Researcher: The target is a bacterial leucine-rich repeat surface protein of the BspA family, possibly just one domain of it, and the binder is a nanobody.

Target sequence: MADNNRGVKMRDNKYVPETKEELKALVNDDAINLGDIDTSKITDMSKLFNATNRVDFSGIETWDVSHVKDMSYMFSDSSPFNHPIDSWDVSMVENMAGMFEDSAFNQPLEKWNVKNAENC

Starting nanobody: QVQLQESGGGLVQAGGSLRLSCAASGSVSNIKIMGWYRQAPGKQRELVAAINSKGKPAYANSVKGRFTISRDNAANTVYLQMNSLKPEDTAVYYCNVVTESDGRRNEEYWGQGTQVTVSS

A model of the two together, with the target as the first chain:
């Protein structure tokens, strides 16, 4: 097992962050493609891209978010964000408050099951 | 607080080139992201290209390889070099600037738009 780039573990050529802080460091690095991140261990994604300087969100659609509980303000103030994410399994998410506040997001979310979310 | 001056639009034959410019003035010390959006008649406005303060660009798939975004941070100006233009590139192109206000949230500004018409 190799600990590469920022001390985050790697598996199958993907970063495998174990904490929100490790994930945040990866997404703030413009050199890292989001599709190279395995998010399966992360349960809190609140404010992850809040007011981000990132403009390239390719690969984010491949994220496993099936264990995520909190997506509040995840893309708030992320003006260039408008990437399709309708493939995400958000059924376990409980908080989506402000998730797209002040962003240009305008993609279909018809497949999302928001049964556990208080605010969408 | 930020004013945007667009230029460079016009009429061009298919296969031709145009260069759009957008200069930001006013409260410009905190610009994070500059970009171009376009809106054709009867369609939703779409991102064409964006570039962050570190010079990392992102492009819509429809323009990759044909358009190049760049910015001059000293002049607070963003450019879009549009090569190999097609009739489907016909649209009003809007300059977009995102600033960070007091380190707490982003502010977004739009130009008035400039028409690009590509004749077959």
């Amino acid at each position: 097992m190799a600990d590469n780039n920022r001390g985050v573990k790697m598996r199958d050529n993907k970063y495998v962050p174990e904490t929100k802080e490790e994930l945040k460091a990866l997404v703030n690095d413009d050199a890292i493609n989001l599709g190279d991140i395995d998010t399966s261990k992360i349960t809190d994604m609140s404010k992850l891209f809040n007011a981000t300087n990132r403009v390239d969100f390719s690969g984010i659609e491949t994220w496993d978010v099936s264990h995520v509980k909190d997506m509040s303000y995840m893309f708030s103030d992320s003006s260039p964000f408008n990437h399709p994410i309708d493939s995400w399994d958000v059924s376990m998410v409980e908080n989506m408050a402000g998730m797209f506040e002040d962003s240009a997001f305008n993609q279909p979310l018809e497949k999302w099951n928001v049964k556990n979310a208080e605010n969408c | 607080q930020v004013q945007l001056q667009e230029s460079g639009g016009g009429l061009v034959q298919a296969g031709g080139s145009l260069r759009l410019s957008c200069a930001a003035s006013g409260s410009v010390s905190n610009i994070k992201i500059m970009g171009w959006y376009r809106q054709a008649p009867g369609k939703q406005r779409e991102l064409v290209a964006a570039i962050n303060s570190k010079g990392k660009p992102a492009y819509a798939n429809s323009v990759k390889g044909r358009f190049t975004i760049s910015r001059d941070n000293a002049a607070n100006t963003v450019y879009l070099q549009m090569n190999s233009l097609k009739p489907e590139d016909t649209a009003v192109y809007y300059c977009n600037v995102v600033t960070e206000s007091d380190g707490r949230r982003n502010e977004e500004y739009w130009g008035q738009g400039t028409q690009v018409t590509v004749s077959s």

Where on the target does it sit?

Modeller: On a set of loops, where target V55 and P80 offer nonpolar surface among polar residues such as N53 and acidic ones such as D30 and D102. Numbering runs sequentially along each chain and follows no antibody scheme. All structures and shifts in binding here come from computation, not measurement.

In the starting model, binder I33 in CDR1 rests against target N53, V55 and P80, and its neighbour K32 hydrogen-bonds to the backbone of target A51. In CDR2, N52 hydrogen-bonds to target D30 and N53, while binder A50 and A58 lie against target V55. CDR3 contributes a salt bridge from R105 to target D102, and framework Q44 hydrogen-bonds to target N106.

Researcher: The first round tries I33L in CDR1. What happens?

Modeller: It is predicted to destabilize the complex severely. Isoleucine fits against target N53, V55 and P80, but with leucine the nanobody has no reliable placement. The two are equally large and both nonpolar, so the likely difference is shape: isoleucine branches closer to the backbone. The start remains the running best.

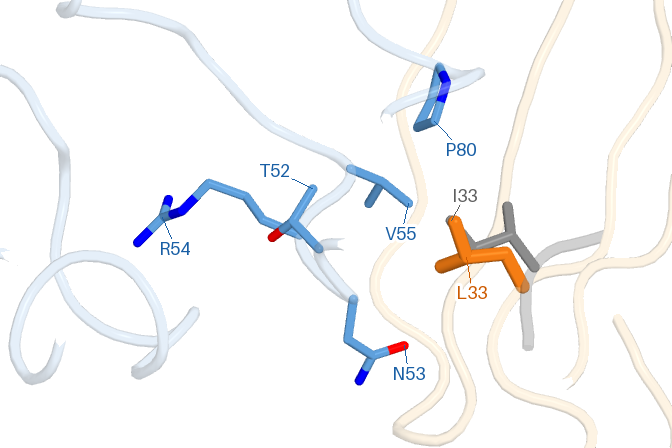
Binder edit I33L near target N53, V55 and P80, with the old side chain gray, the new one orange and target residues blue. The close-ups each come from a single predicted structure, whose polar contacts are dashed; the discussion ignores those that don't recur across predictions.

Researcher: What about N52D in CDR2?

Modeller: That comes out far behind in the prediction. The asparagine hydrogen-bonds to target D30 and the backbone of target N53, whereas the variant has no dependable pose. Aspartate lacks the amide's hydrogen-bond donor and would put a negative charge beside D30, which plausibly explains the loss.

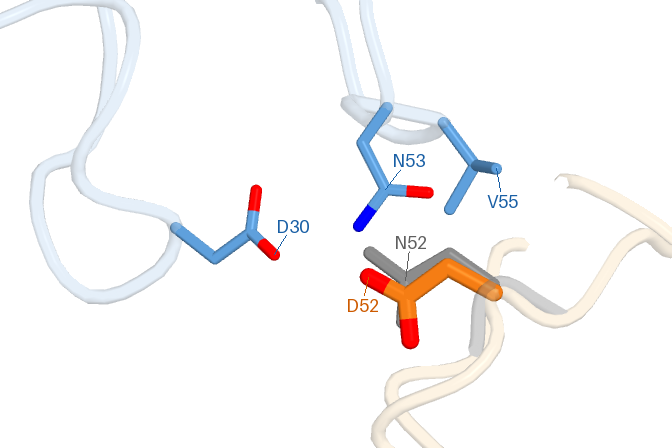
N52D, overlaid on the earlier pose, with target D30, N53 and V55.

Researcher: How does the CDR1 pair K32T/I33K fare?

Modeller: It underperforms badly in silico. The old residues supply the bond to target A51 and the packing against target N53, V55 and P80; the new ones cannot be placed with confidence. Burying a lysine's charge against nonpolar surface could be costly, but this round cannot separate the two edits.

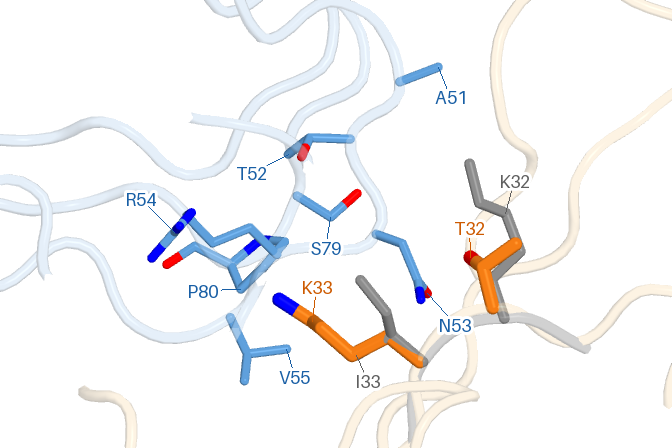
K32T/I33K, overlaid on the earlier pose, with target A51, N53, V55 and P80.

Researcher: And E108Q in CDR3?

Modeller: This one is predicted to bind more tightly, and it becomes the running best. The glutamate only grazes target S79, and the glutamine grazes target S79 and D102. No firm contact appears, so the benefit may be electrostatic: the edit keeps the side chain's size while removing a negative charge near an acidic part of the target.

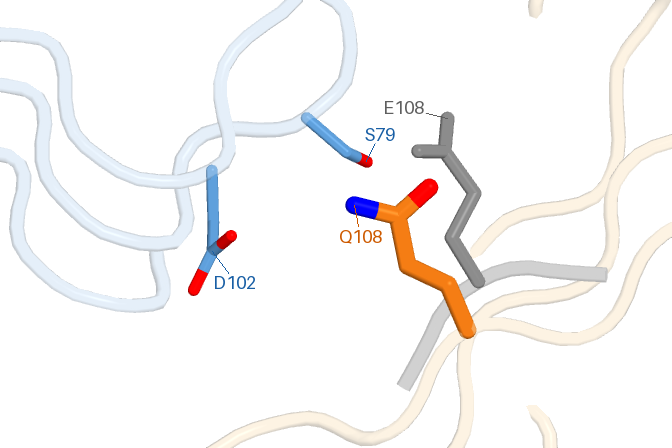
E108Q beside target S79 and D102.

Researcher: With E108Q carried forward, what does V28I in CDR1 do?

Modeller: Predicted binding is essentially unchanged. Neither valine nor isoleucine keeps any lasting contact with the target, so the extra carbon apparently has nothing there to rest on. The edit is not kept.

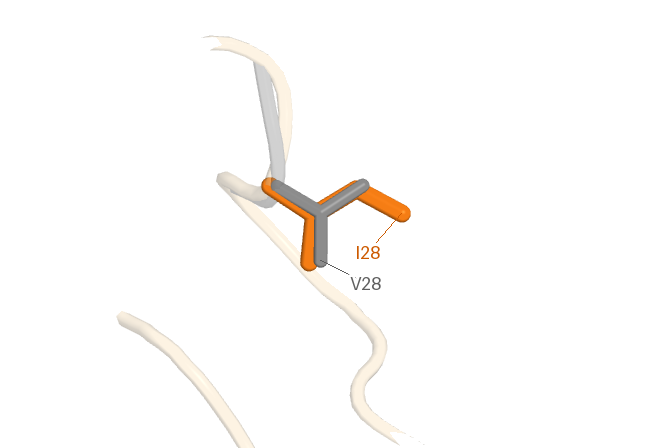
V28I, with no target residue close enough to be drawn.

Researcher: What does the prediction say about I33Q?

Modeller: It comes out behind the running best. Glutamine still lies against target V55 and P80, and it adds hydrogen bonds to target S79 and the backbones of target T52 and N53. Those bonds may not repay the cost of stripping water from an amide and giving up isoleucine's fit. A longer list of contacts need not mean a better interface.

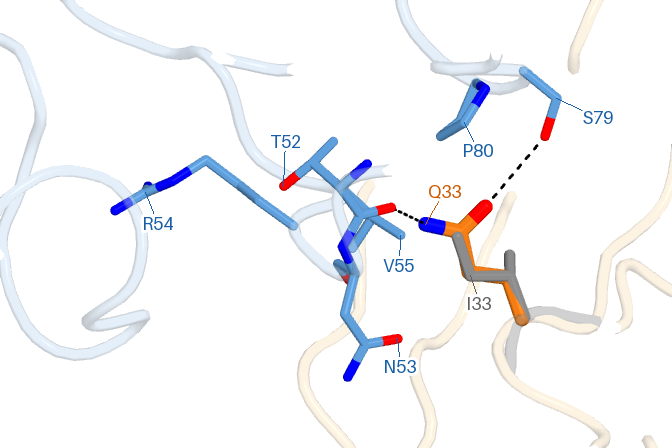
I33Q among target T52, N53, V55, S79 and P80.

Researcher: Suppose CDR1 and CDR2 change together, with I33L/I51V?

Modeller: The pair is predicted to bind far more weakly. Before the edits, binder I33 sits on the nonpolar patch and I51 only brushes target V55; afterwards, no trustworthy pose emerges. Leucine alone has the same effect in the first round, so it may be sufficient here, and I51V offers no rescue.

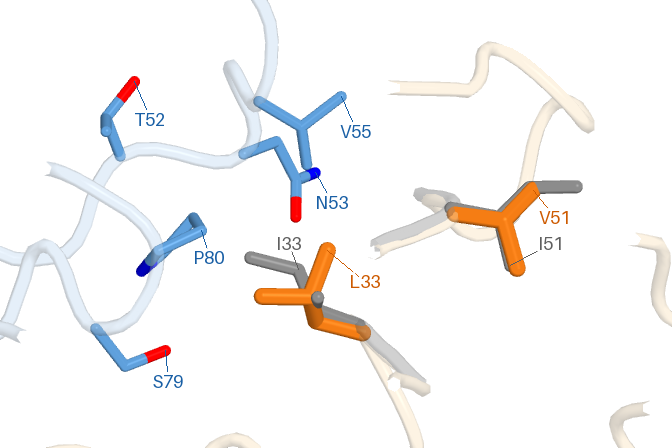
I33L/I51V, overlaid on the earlier pose, with target N53, V55, S79 and P80.

Researcher: How about A50P/P57R, both in CDR2?

Modeller: Together they are predicted to stabilize the complex, and they join E108Q in the running best. Binder A50 meets only target V55, while P50 reaches both V55 and P80. Binder P57 skims target V55, and R57 skims target D56 as well. Elsewhere, binder L47 gains packing against target A104 and binder K56 against target D30, while binder A58 loses its packing with target V55 and binder N106 with target A51.

The proline ring may cover the nonpolar patch more fully, and arginine may suit the acidic surroundings, though it forms no salt bridge. Neither edit is tried alone here, so the credit belongs to the pair.

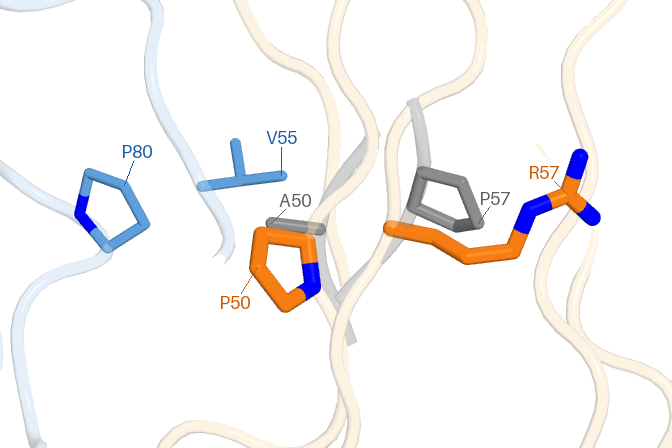
A50P/P57R with target V55 and P80.

Researcher: On that design, what comes of I33A/I51P?

Modeller: It falls far behind in the prediction, and the nanobody adopts a different pose. Binder I33 covers target V55 and P80, but alanine holds no stable contact. At binder position 51, a faint touch on target V55 gives way to one on target S79. Lost packing could be responsible, as could proline distorting the backbone at the start of CDR2.

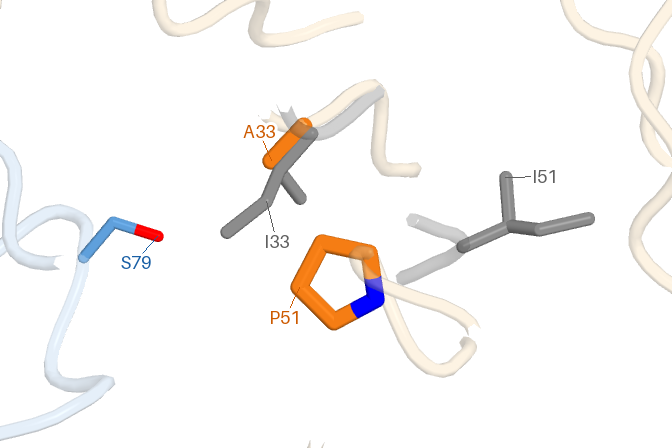
I33A/I51P near target S79, with the old binder overlaid on the new pose.

Researcher: What about N106Q in the binder's CDR3?

Modeller: It comes out level in silico and is not carried forward. The asparagine makes only glancing contact with target A51 and D77. The longer glutamine rests on A51 and hydrogen-bonds to its backbone, but the salt bridge from binder R105 to target D102 disappears. The gain and loss may offset each other.

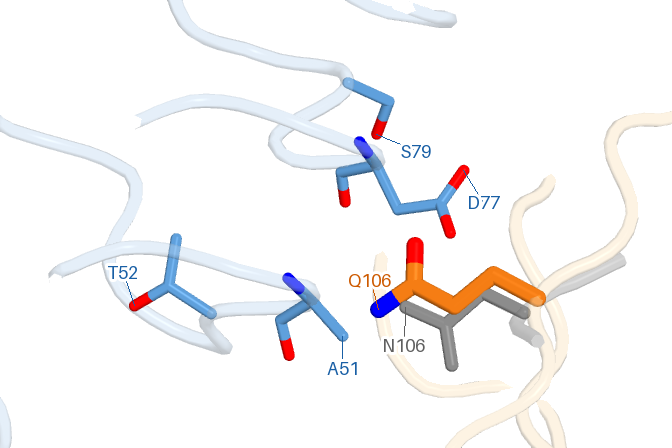
Binder N106Q beside target A51, T52, D77 and S79.

Researcher: And G103D, in the same loop?

Modeller: The prediction shows no real change, so the running best stands. Neither glycine nor aspartate engages the target steadily, although binder N106 regains its packing against target A51. The added negative charge is presumably tolerated because it stays out of the interface.

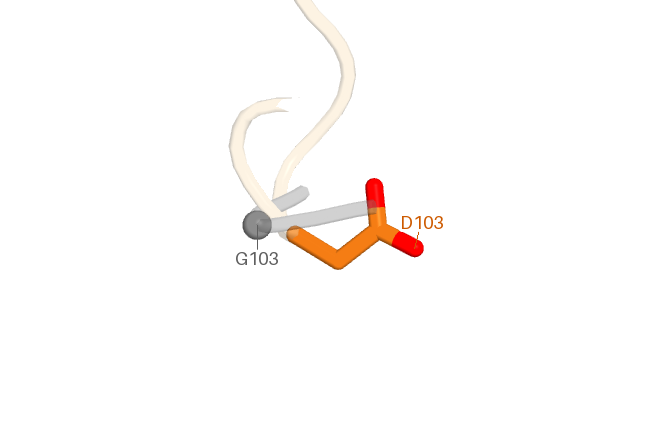
G103D, with no target residue near enough to show.

Researcher: How does I33N compare?

Modeller: It underperforms the running best in silico. Where isoleucine presses against target V55 and P80, asparagine only skims them and target N53. A shorter, polar side chain seems a poor cover for that surface.

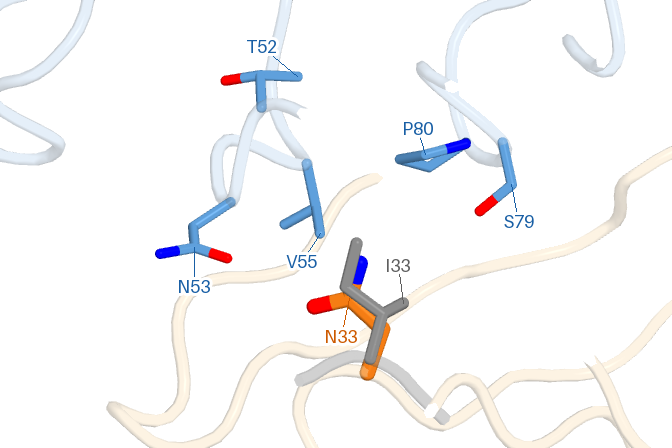
I33N near target N53, V55 and P80.

Researcher: What happens with I33Y/P50A?

Modeller: The prediction is for much weaker binding. Tyrosine lies against target V55, S79 and P80 and hydrogen-bonds to the S79 backbone, while the restored alanine keeps target V55 but loses P80. The pose shifts. Binder A58 regains target V55, but framework Y37 loses its bond to the backbone of target S79, and framework L47 comes away from target P80 and A104. The bulky ring may push the nanobody out of register, though undoing P50 could also contribute.

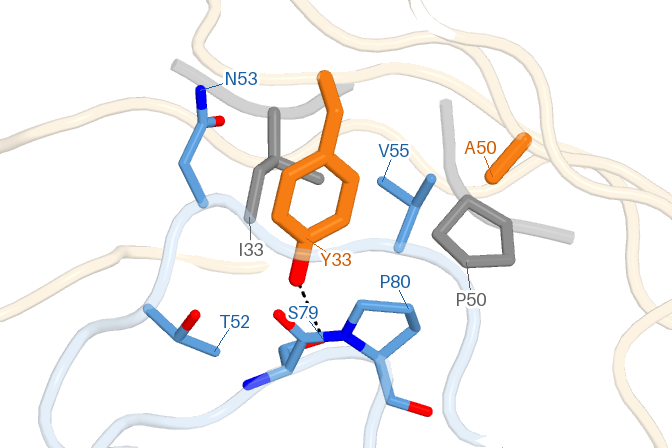
I33Y/P50A with target V55, S79 and P80.

Researcher: And N106Y in the binder's CDR3?

Modeller: It is predicted to destabilize the complex greatly. Tyrosine settles against target A51, where asparagine only brushes target A51 and D77, and binder R105 loses its salt bridge to target D102. N106Q loses that bridge too with no net penalty, so the bridge alone is not the explanation. Tyrosine's bulk or its lack of glutamine's backbone bond may matter, but the contacts do not fully account for so large a drop.

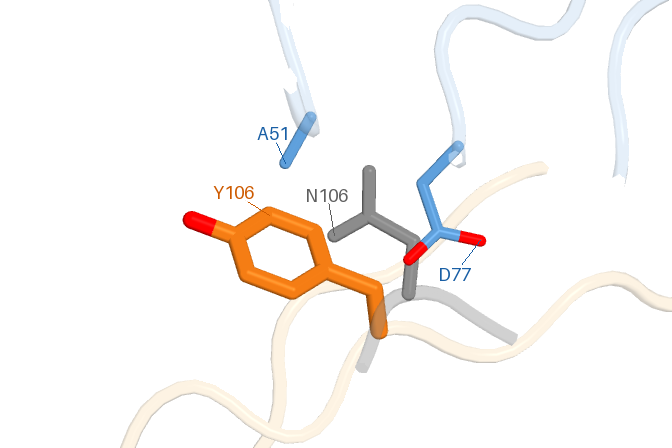
Binder N106Y beside target A51 and D77.

Researcher: What does K32Q do in CDR1?

Modeller: It roughly ties with the running best in the prediction and is set aside. Lysine hydrogen-bonds to the backbone of target A51 and leans on target N53, while glutamine keeps only the N53 contact. That suggests neither the bond nor the positive charge is essential.

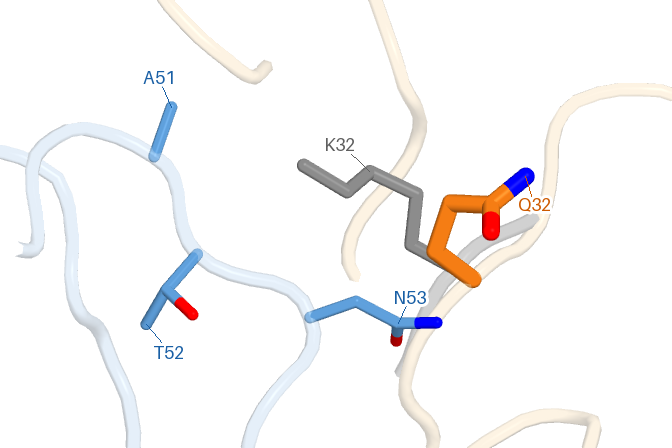
K32Q with target A51, T52 and N53.

Researcher: How does I51F/N52R in CDR2 turn out?

Modeller: It underperforms by a wide margin in silico. Binder I51 hardly reaches target V55, but binder N52 bonds to target D30 and the N53 backbone, and the variant finds no convincing placement. Arginine might look like a partner for D30, yet it is probably too long to reproduce asparagine's geometry. Phenylalanine could also disturb the loop, so the cause stays uncertain.

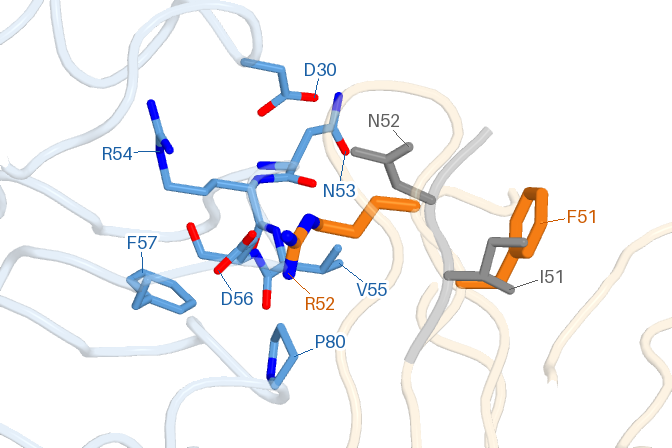
I51F/N52R, overlaid on the earlier pose, with target D30, N53, V55 and D56.

Researcher: And K32R in CDR1?

Modeller: Predicted binding stays about the same, and the edit is not adopted. Like glutamine, arginine keeps the packing against target N53 and drops the bond to target A51, while binder N106 picks up packing against A51. All three long side chains seem to serve about equally here.

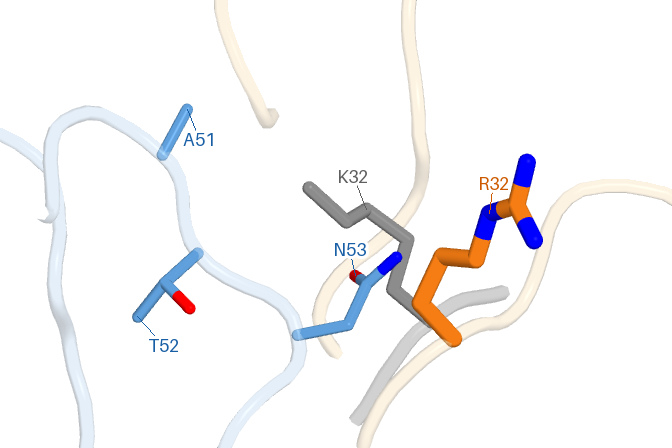
K32R with target A51, T52 and N53.

Researcher: Which design is best overall?

Modeller: The one carrying A50P/P57R/E108Q. It comes out far ahead of the start in the prediction, with moderate confidence in its modelled interface.

Final nanobody: QVQLQESGGGLVQAGGSLRLSCAASGSVSNIKIMGWYRQAPGKQRELVAPINSKGKRAYANSVKGRFTISRDNAANTVYLQMNSLKPEDTAVYYCNVVTESDGRRNEQYWGQGTQVTVSS

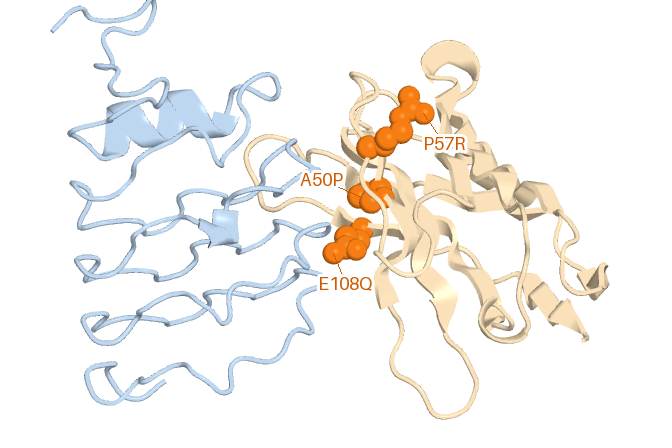
The whole final complex, with the target pale blue, the binder pale orange and side chains that differ from the start as orange spheres.

Researcher: So what does this target want from a binder?

Modeller: The predictions favor a closely fitted nonpolar cover over target V55 and P80, supplied by binder I33 and P50, with framework L47 against target P80 and A104. Isoleucine is preferred at position 33: every design replacing it falls behind, even with leucine or with added hydrogen bonds. They also favor a compact amide at binder position 52, bonding to target D30 and the N53 backbone.

Around that core, binder Y37 bonds to the backbone of target S79, binder Q44 to target N106, and binder R105 pairs with target D102, though none of these is edited directly. At the acidic rim, the predictions favor neutral glutamine over glutamate at binder position 108, and R57 in combination with P50. Binder position 32 accepts lysine, glutamine or arginine, and the edits at binder positions 28 and 103 make little difference.

What the predictions argue against is reshaping binder I33, putting an acid at binder position 52, or placing a bulky ring such as tyrosine at binder position 106, where either amide serves.